Scientist: The target is holo-[acyl-carrier-protein] synthase from Burkholderiaceae, and the binder is a 116-residue nanobody.

Target sequence: MAIYGIGTDIVQVSRVAAVMTRTNGRFAEKVLGPDELRVYHARHARSAARGLAFLATRFSAKEAFSKAIGLGMHWPMTWRALQTLNKPSGEPMVVASGELAEWLDARGITARVTISDERDYAVSFVIAETAQAGAADIAE

Starting nanobody: QLQLVESGGGLVQAGGSLRLSCTASGSYNFIGWFRQGPGKEREFVAYIVRSSGSTYYADSVKGRFTISRDNAKNTLYLQMNSLKSEDTAVYYCAAVVMRGKLEIVWGKGTRVTVSS

Predicted complex (target, then binder):
């Protein structure tokens, strides 16, 4: 599998908190896909800090992914179209939906996502890979 | 600037083993190995998350390669077993580091040639 792209992102938890305050909590609904939102609510129910930490990790993962695939937040890439979920083992996995899933499938792109939880911020690292030789002409 | 220095490359027979090292001059968030075979694009091999110690492998090397760290020496290792001709490549150490912004730092690479 050749590297299609690599993306990184860092998100300060305090900035996520500020946006949540400014939007009366609606930021989580704009960012998180349906499965992520269920996890967010479960963690938030235990504490606001747990909810914010989770939201920060998923936001950074979506931003890192958008860079790895070379689209940024342009169609078909949207925050909600890309979820980072955990397998029962705890291993993170990327789940794309809708037009984003189709766009990835057409290019044979798969991605690996990793999150490093620091005290005050989340850092995400995404490797996008493809088996298709044409994708190599895009990398720089 | 973070410096990454790889070593341990060489010529080895198919089915053999080799251990690569990468010494880092500073801190990082993620560190790992990538490779580029003759006439091929660079590909992911393995990496490790500093904070959790979690490791990840490309499917092509799972069960044959093991990534590990010696924190006291700030050194990353890649133990490569059951080597195949398709493992012939320049192997690069790379790290994701935070210095004002996130950056990816690459080593110069170490050459591995697997002969049949």
């Amino acid at each position: 599998m050749a590297i299609y792209g690599i993306g990184t992102d860092i998100v300060q938890v305090s900035r996520v908190a500020a946006v949540m305050t400014r939007t009366n909590g609606r930021f989580a609904e704009k960012v998180l896909g349906p499965d992520e939102l269920r996890v967010y609510h479960a963690r938030h129910a235990r504490s606001a800090a747990r909810g914010l930490a989770f939201l920060a990790t998923r936001f950074s993962a979506k931003e890192a992914f958008s860079k790895a695939i070379g689209l940024g937040m342009h169609w078909p890439m949207t925050w909600r179209a890309l979820q980072t979920l955990n397998k029962p083992s705890g291993e993170p996995m990327v789940v794309a939906s809708g037009e984003l899933a189709e766009w990835l499938d057409a290019r044979g792109i798969t991605a690996r996502v990793t999150i490093s939880d620091e005290r005050d911020y989340a850092v995400s690292f995404v490797i996008a890979e493809t088996a298709q030789a044409g994708a190599a002409d895009i990398a720089e | 600037q973070l410096q990454l220095v790889e070593s341990g490359g060489g010529l080895v027979q198919a089915g053999g083993s080799l251990r690569l090292s990468c010494t880092a001059s500073g801190s990082y968030n993620f560190i790992g190995w990538f490779r580029q075979g003759p006439g091929k694009e660079r590909e992911f091999v393995a990496y490790i998350v500093r904070s959790s110690g979690s490791t990840y492998y490309a499917d092509s090397v799972k069960g044959r390669f093991t990534i590990s760290r010696d924190n006291a020496k700030n050194t990353l290792y890649l133990q490569m077993n059951s080597l195949k001709s398709e493992d012939t490549a320049v192997y690069y150490c790379a790290a994701v580091v935070m210095r004002g912004k996130l950056e990816i730092v690459w080593g110069k690479g170490t050459r591995v040639t697997v002969s049949s």

Where is the site?

Colleague: Mostly on target strands, including I6 to I10, R112 to D117 and Y121 to I127. Numbering is sequential along each chain, with no antibody scheme. All structures and binding effects here are computed, not measured. Each mutant is made from, and compared with, the best design so far: the template.

Scientist: Binder S51 hydrogen-bonds to target S116, and binder I104 rests on target I6. Would I regret ordering S51Q/I104L?

Colleague: No, predicted binding improves, and this becomes the template. Q51 keeps the S116 bond and adds one to the backbone of target D117, while L104 stays on I6. Glutamine's longer reach may help, though either change could be responsible.

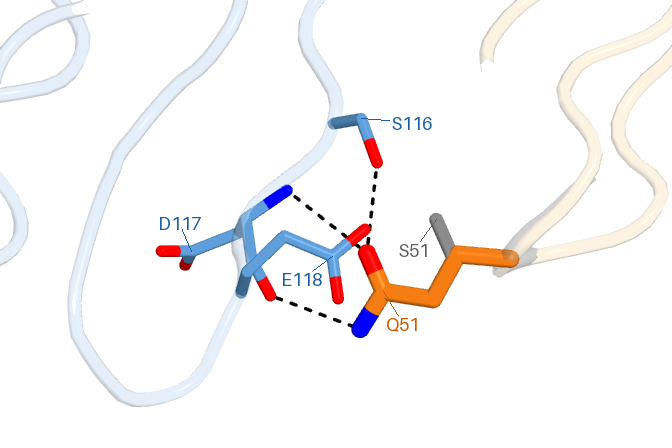
S51Q beside target S116, D117 and E118, with the old side chain gray, the new one orange and target residues blue. These views use one predicted model apiece and draw its polar contacts as dashes; the text counts only contacts that most of the models share.

Scientist: Binder Y47 hydrogen-bonds to target T114 and lies against F125 and I127. Binder L102 touches target T8, D9, I10 and V123. Is the effect of Y47M/L102D positive, negative or null?

Colleague: Strongly negative for predicted affinity. The mutant has no reliable placement, so there are no contacts to read. One possible cost is putting a carboxylate beside target D9 and hydrophobic side chains.

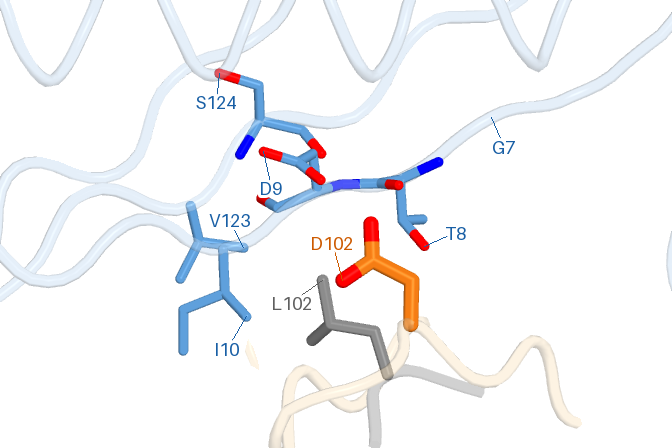
L102D overlaid on the template's pose, near target T8, D9, I10 and V123.

Scientist: Binder Y56 touches target E91, and binder L104 touches target I6. Your verdict on Y56G/L104P: tighter, looser or the same?

Colleague: Much looser, as modelled. G56 has no lasting contact, P104 still meets I6, and binder L102 loses target V123. Glycine and proline can both unsettle strands, so either might distort the binding face.

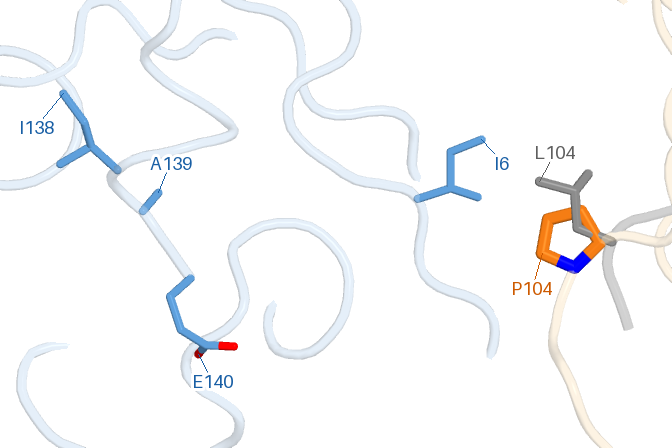
L104P with target I6, I138, A139 and E140.

Scientist: Binder Q51 bonds to target S116 and D117, while binder L102 covers target T8 to I10 and V123. Is Q51H/L102W an order I'd regret?

Colleague: Probably; predicted binding gets far worse, and no dependable arrangement emerges. Tryptophan may be too bulky here, or histidine may miss glutamine's bonds.

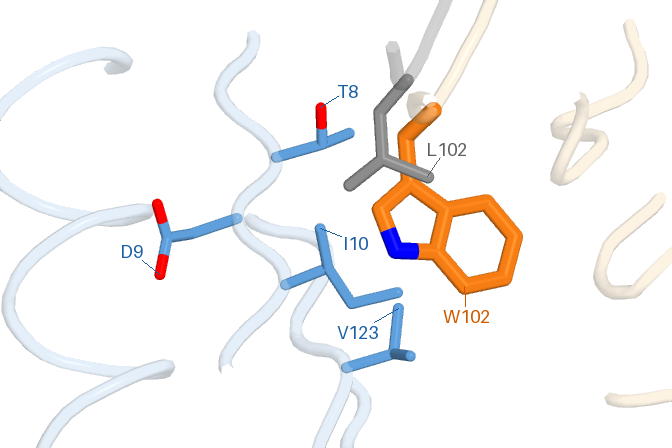
L102W with target T8, D9, I10 and V123.

Scientist: Y56L/L102D replaces the tyrosine against target E91 and that same leucine. Which way does affinity move, if at all?

Colleague: Sharply down in the prediction, with the nanobody's position uncertain. Both mutants containing L102D fare badly, which casts suspicion on aspartate without isolating it.

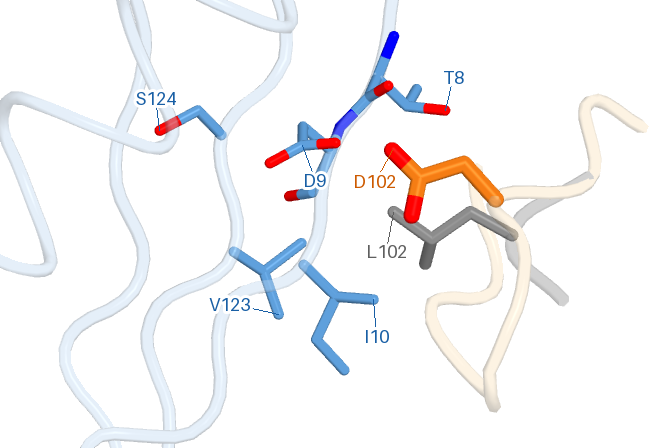
L102D superimposed on the template's pose, beside target T8, D9, I10 and V123.

Scientist: Y47K alone replaces the ring against target T114, F125 and I127. Tighter, looser or the same?

Colleague: Far looser is the prediction, with no trustworthy pose. Lysine's positive charge may be unwelcome on a largely hydrophobic patch next to target R112.

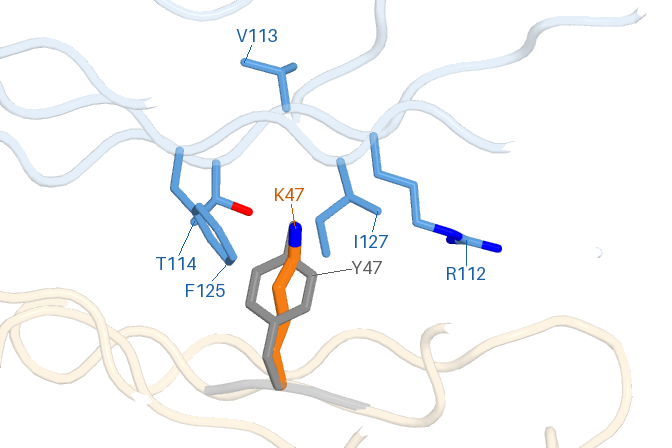
Y47K overlaid on the template's pose, near target R112, T114, F125 and I127.

Scientist: Binder F30 sits against target T114, S116, V123, S124 and F125, sharing T114 and F125 with binder Y47. Would I regret F30N/Y47R?

Colleague: Probably; expected binding is much worse, and the complex is poorly defined. Arginine could repeat lysine's charge problem, while asparagine gives up a broad hydrophobic surface. Their effects can't be separated.

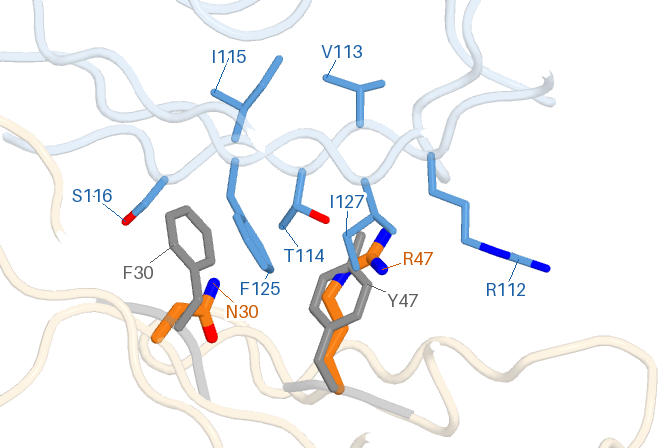
F30N/Y47R placed on the template's pose, with target R112, T114, S116, F125 and I127.

Scientist: Binder M98 touches target I10, as does binder L102, along with target T8, D9 and V123. Is M98L/L102A positive, negative or null?

Colleague: Positive for computed affinity, so both changes enter the template. L98 meets target I10 and Y121. A102 keeps T8 and D9, and its backbone hydrogen-bonds to T8. Binder W106 picks up target I6 again, while binder V49 leaves target T114. Alanine may let the backbone approach the target strand, but leucine's wider contact could matter too.

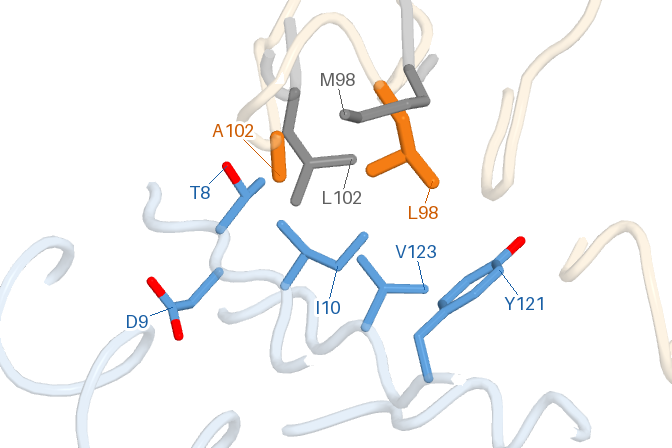
M98L/L102A with target T8, D9, I10, Y121 and V123.

Scientist: Binder Y47 now touches target R112 as well as T114, F125 and I127, and binder R50 forms a salt bridge with target E118. What's the verdict on Y47N/R50T?

Colleague: About the same predicted binding, and the template stays. N47 only grazes T114 and F125, and T50 has no stable partner. Elsewhere, binder N29 hydrogen-bonds to target E118, and binder F30 and Y56 gain target I115 and E91, respectively, perhaps compensating. Neither the tyrosine nor the salt bridge looks indispensable, so Y47K's problem is more likely the lysine itself.

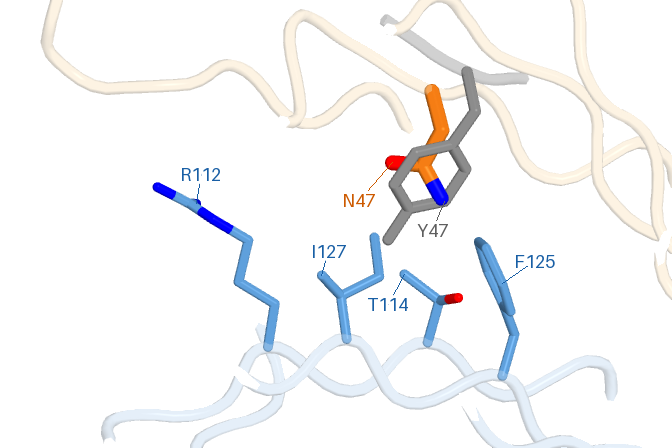
Y47N with target R112, T114, F125 and I127.

Scientist: F30Y adds a hydroxyl to the ring lying on target T114, S116 and V123 to F125. Would I regret that order?

Colleague: Probably; modelled binding falls steeply, and no convincing pose appears. The ring may fit so closely against these strands that a hydroxyl is hard to accommodate or costly to bury.

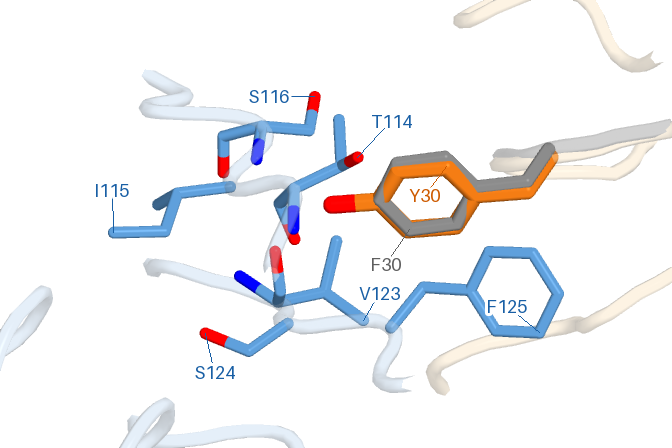
F30Y overlaid on the template's pose, among target T114, S116, V123 and F125.

Scientist: Binder N29 leans on target V123. Is N29I positive, negative or null?

Colleague: Positive, by prediction, and it joins the template. I29 still touches V123, and neighbouring binder F30 gains target I115. A hydrophobic side chain probably suits valine better than an amide does, and it may help seat the ring.

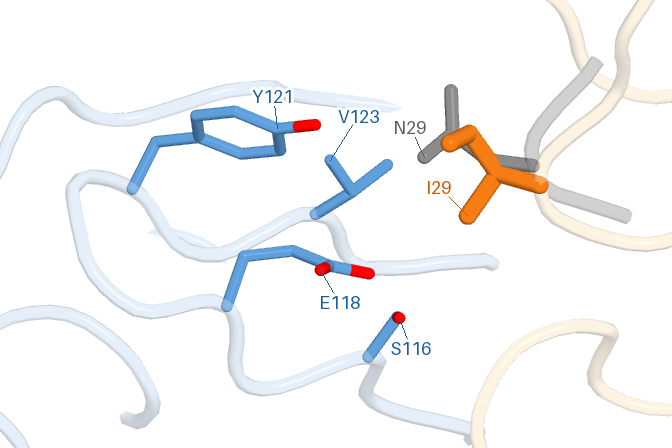
N29I with target S116, E118, Y121 and V123.

Scientist: Binder F30 now covers target T114 to S116, V123 and F125. Binder A102 bonds to target T8 and touches D9. Is F30Y/A102L tighter, looser or the same?

Colleague: Much looser in the prediction, even though Y30 hydrogen-bonds to the target backbone at T114, S116 and V123, and binder D59 gains a salt bridge with target R112. L102 reaches target I10 and V123 but lacks the T8 bond, and binder L98 loses its own contact with V123. The new bonds may not repay the cost of burying polar groups, and leucine may add a penalty.

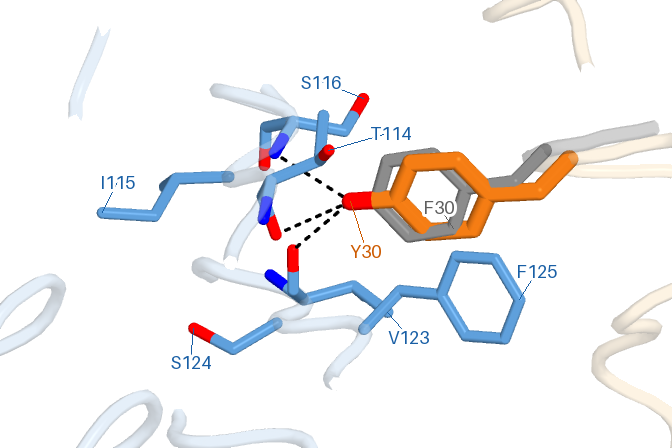
F30Y with target T114, I115, S116, V123 and F125.

Scientist: Binder Q51 bonds to target S116 and D117, and binder L98 nestles against target I10, Y121 and V123. Would I be sorry to order Q51Y/L98D?

Colleague: Probably; predicted binding is far weaker. Y51 loses both bonds and just brushes target E118, while D98 keeps only I10. Binder A102 gains I10, but binder F30 loses target I115. The missing bonds and a charge on a hydrophobic patch are both plausible causes.

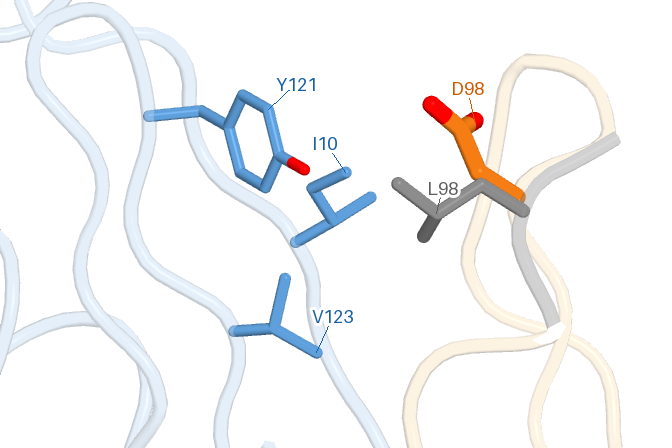
L98D with target I10, Y121 and V123.

Scientist: Binder V96 contacts target T8 and F125, and binder F30 also meets F125 within its broad patch. What sign does the effect of F30W/V96D take?

Colleague: Negative, with a large computed loss and no reliable placement. Tryptophan may overfill phenylalanine's space, and aspartate may bury a charge beside F125.

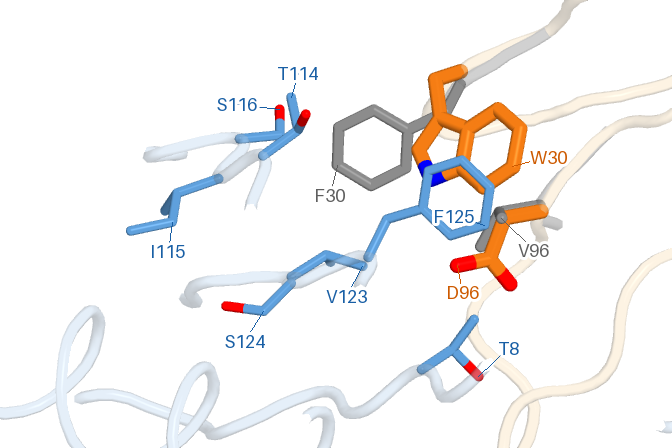
F30W/V96D set on the template's pose, near target T8, T114, S116, V123 and F125.

Scientist: F30N/L104M changes that same ring and the leucine on target I6. Your verdict?

Colleague: Far looser, as predicted. N30 merely skims target T114 and F125, and binder Q51 loses its bond to target S116. M104 touches I6 and F125, and binder V49 regains T114. Losing the ring's packing seems the likelier cause, though it isn't isolated.

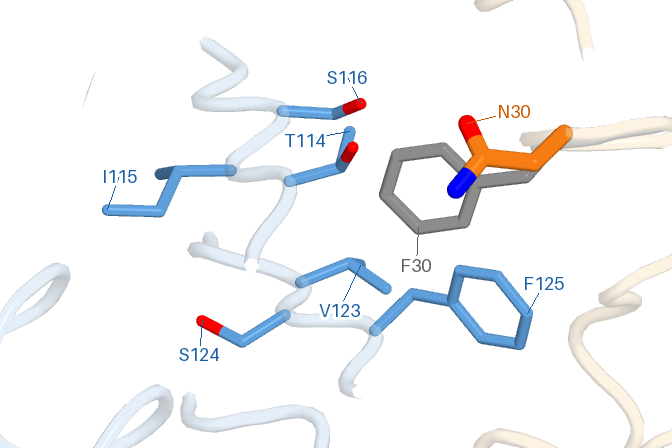
F30N with target T114, I115, S116, V123 and F125.

Scientist: Binder Q51 bonds to target S116 and D117, and binder A102 to target T8. Would Q51A/A102L be a regrettable order?

Colleague: Probably; expected binding drops a long way. A51 scarcely reaches target S116 and E118. L102 again covers target T8 to I10 and V123 without the backbone bond, while binder L98 loses target Y121 and V123. The two leucines may compete for room, on top of the lost hydrogen bonds.

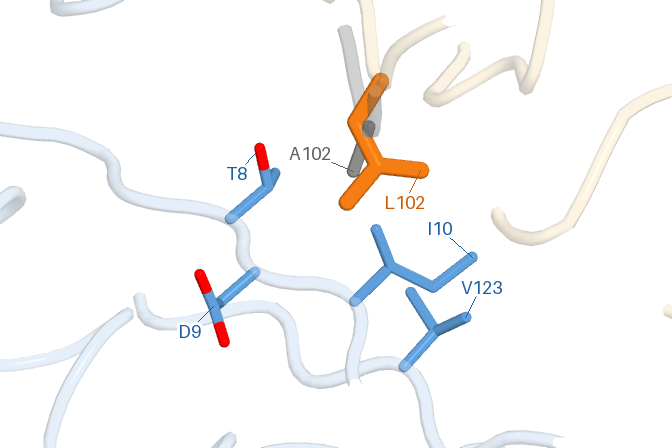
A102L with target T8, D9, I10 and V123.

Scientist: Binder E103 makes glancing contact with target T8, and binder L104 rests on target I6. Is E103Q/L104Q positive, negative or null?

Colleague: Negative for predicted affinity. Q103 has no persistent contact, and Q104 still meets I6. A polar amide is probably a poorer partner for isoleucine, though removing the neighbouring charge could contribute.

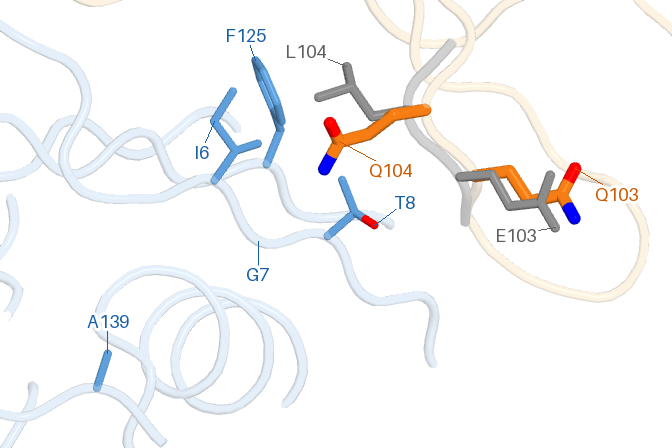
E103Q/L104Q with target I6, T8 and F125.

Scientist: L98M/L104I restores two starting residues, replacing the leucine on target I10, Y121 and V123 and the one on target I6. Tighter, looser or the same?

Colleague: Looser, as modelled. M98 retains only I10, although I104 touches target T8 as well as I6, and binder A102 gains I10. Leucine at binder position 98 may cover its patch better, but the two changes aren't separated.

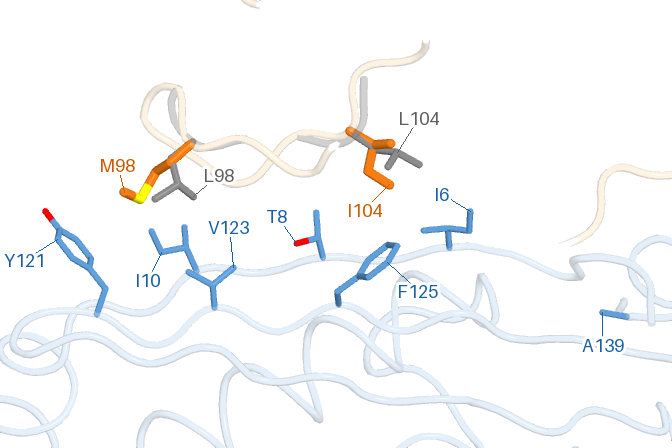
L98M/L104I with target I6, T8, I10, Y121 and V123.

Scientist: Which design is best overall?

Colleague: The template carrying N29I/S51Q/M98L/L102A/I104L. It is predicted to bind far better than the start, with a confidently modelled interface.

Final sequence: QLQLVESGGGLVQAGGSLRLSCTASGSYIFIGWFRQGPGKEREFVAYIVRQSGSTYYADSVKGRFTISRDNAKNTLYLQMNSLKSEDTAVYYCAAVVLRGKAELVWGKGTRVTVSS

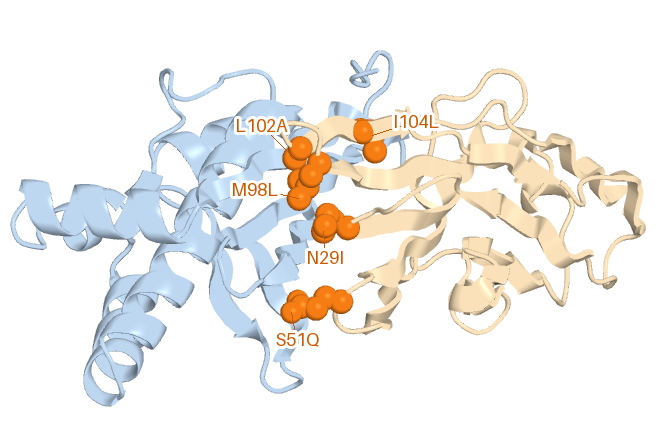
The whole final complex, with the target pale blue, the binder pale orange and side chains that differ from the start as orange spheres.

Scientist: So what does this target want from a binder?

Colleague: The predictions favor closely fitted hydrophobic side chains across its strands. Binder F30 covers the patch from target T114 to F125, with I29 on target V123, L98 on target I10, Y121 and V123, and L104 on target I6. They also favor glutamine at binder 51, bonding to target S116 and D117, and a small residue at binder 102, whose backbone can bond to target T8. Among the retained changes, only N29I shows its benefit alone.

Binder F34, F44, V96 and W106 extend the hydrophobic face, and binder R42 pairs its backbone with target I3, though their individual importance is untested. Binder Y47 and R50 can give way together to asparagine and threonine with little predicted effect.

The predictions argue against tyrosine at binder 30 and lysine at 47. With less certainty, because the changes come in pairs, they also disfavor other replacements for F30, aspartate at 96, 98 or 102, bulk at 102, proline or glutamine at 104, and giving up the hydrogen bonds of Q51.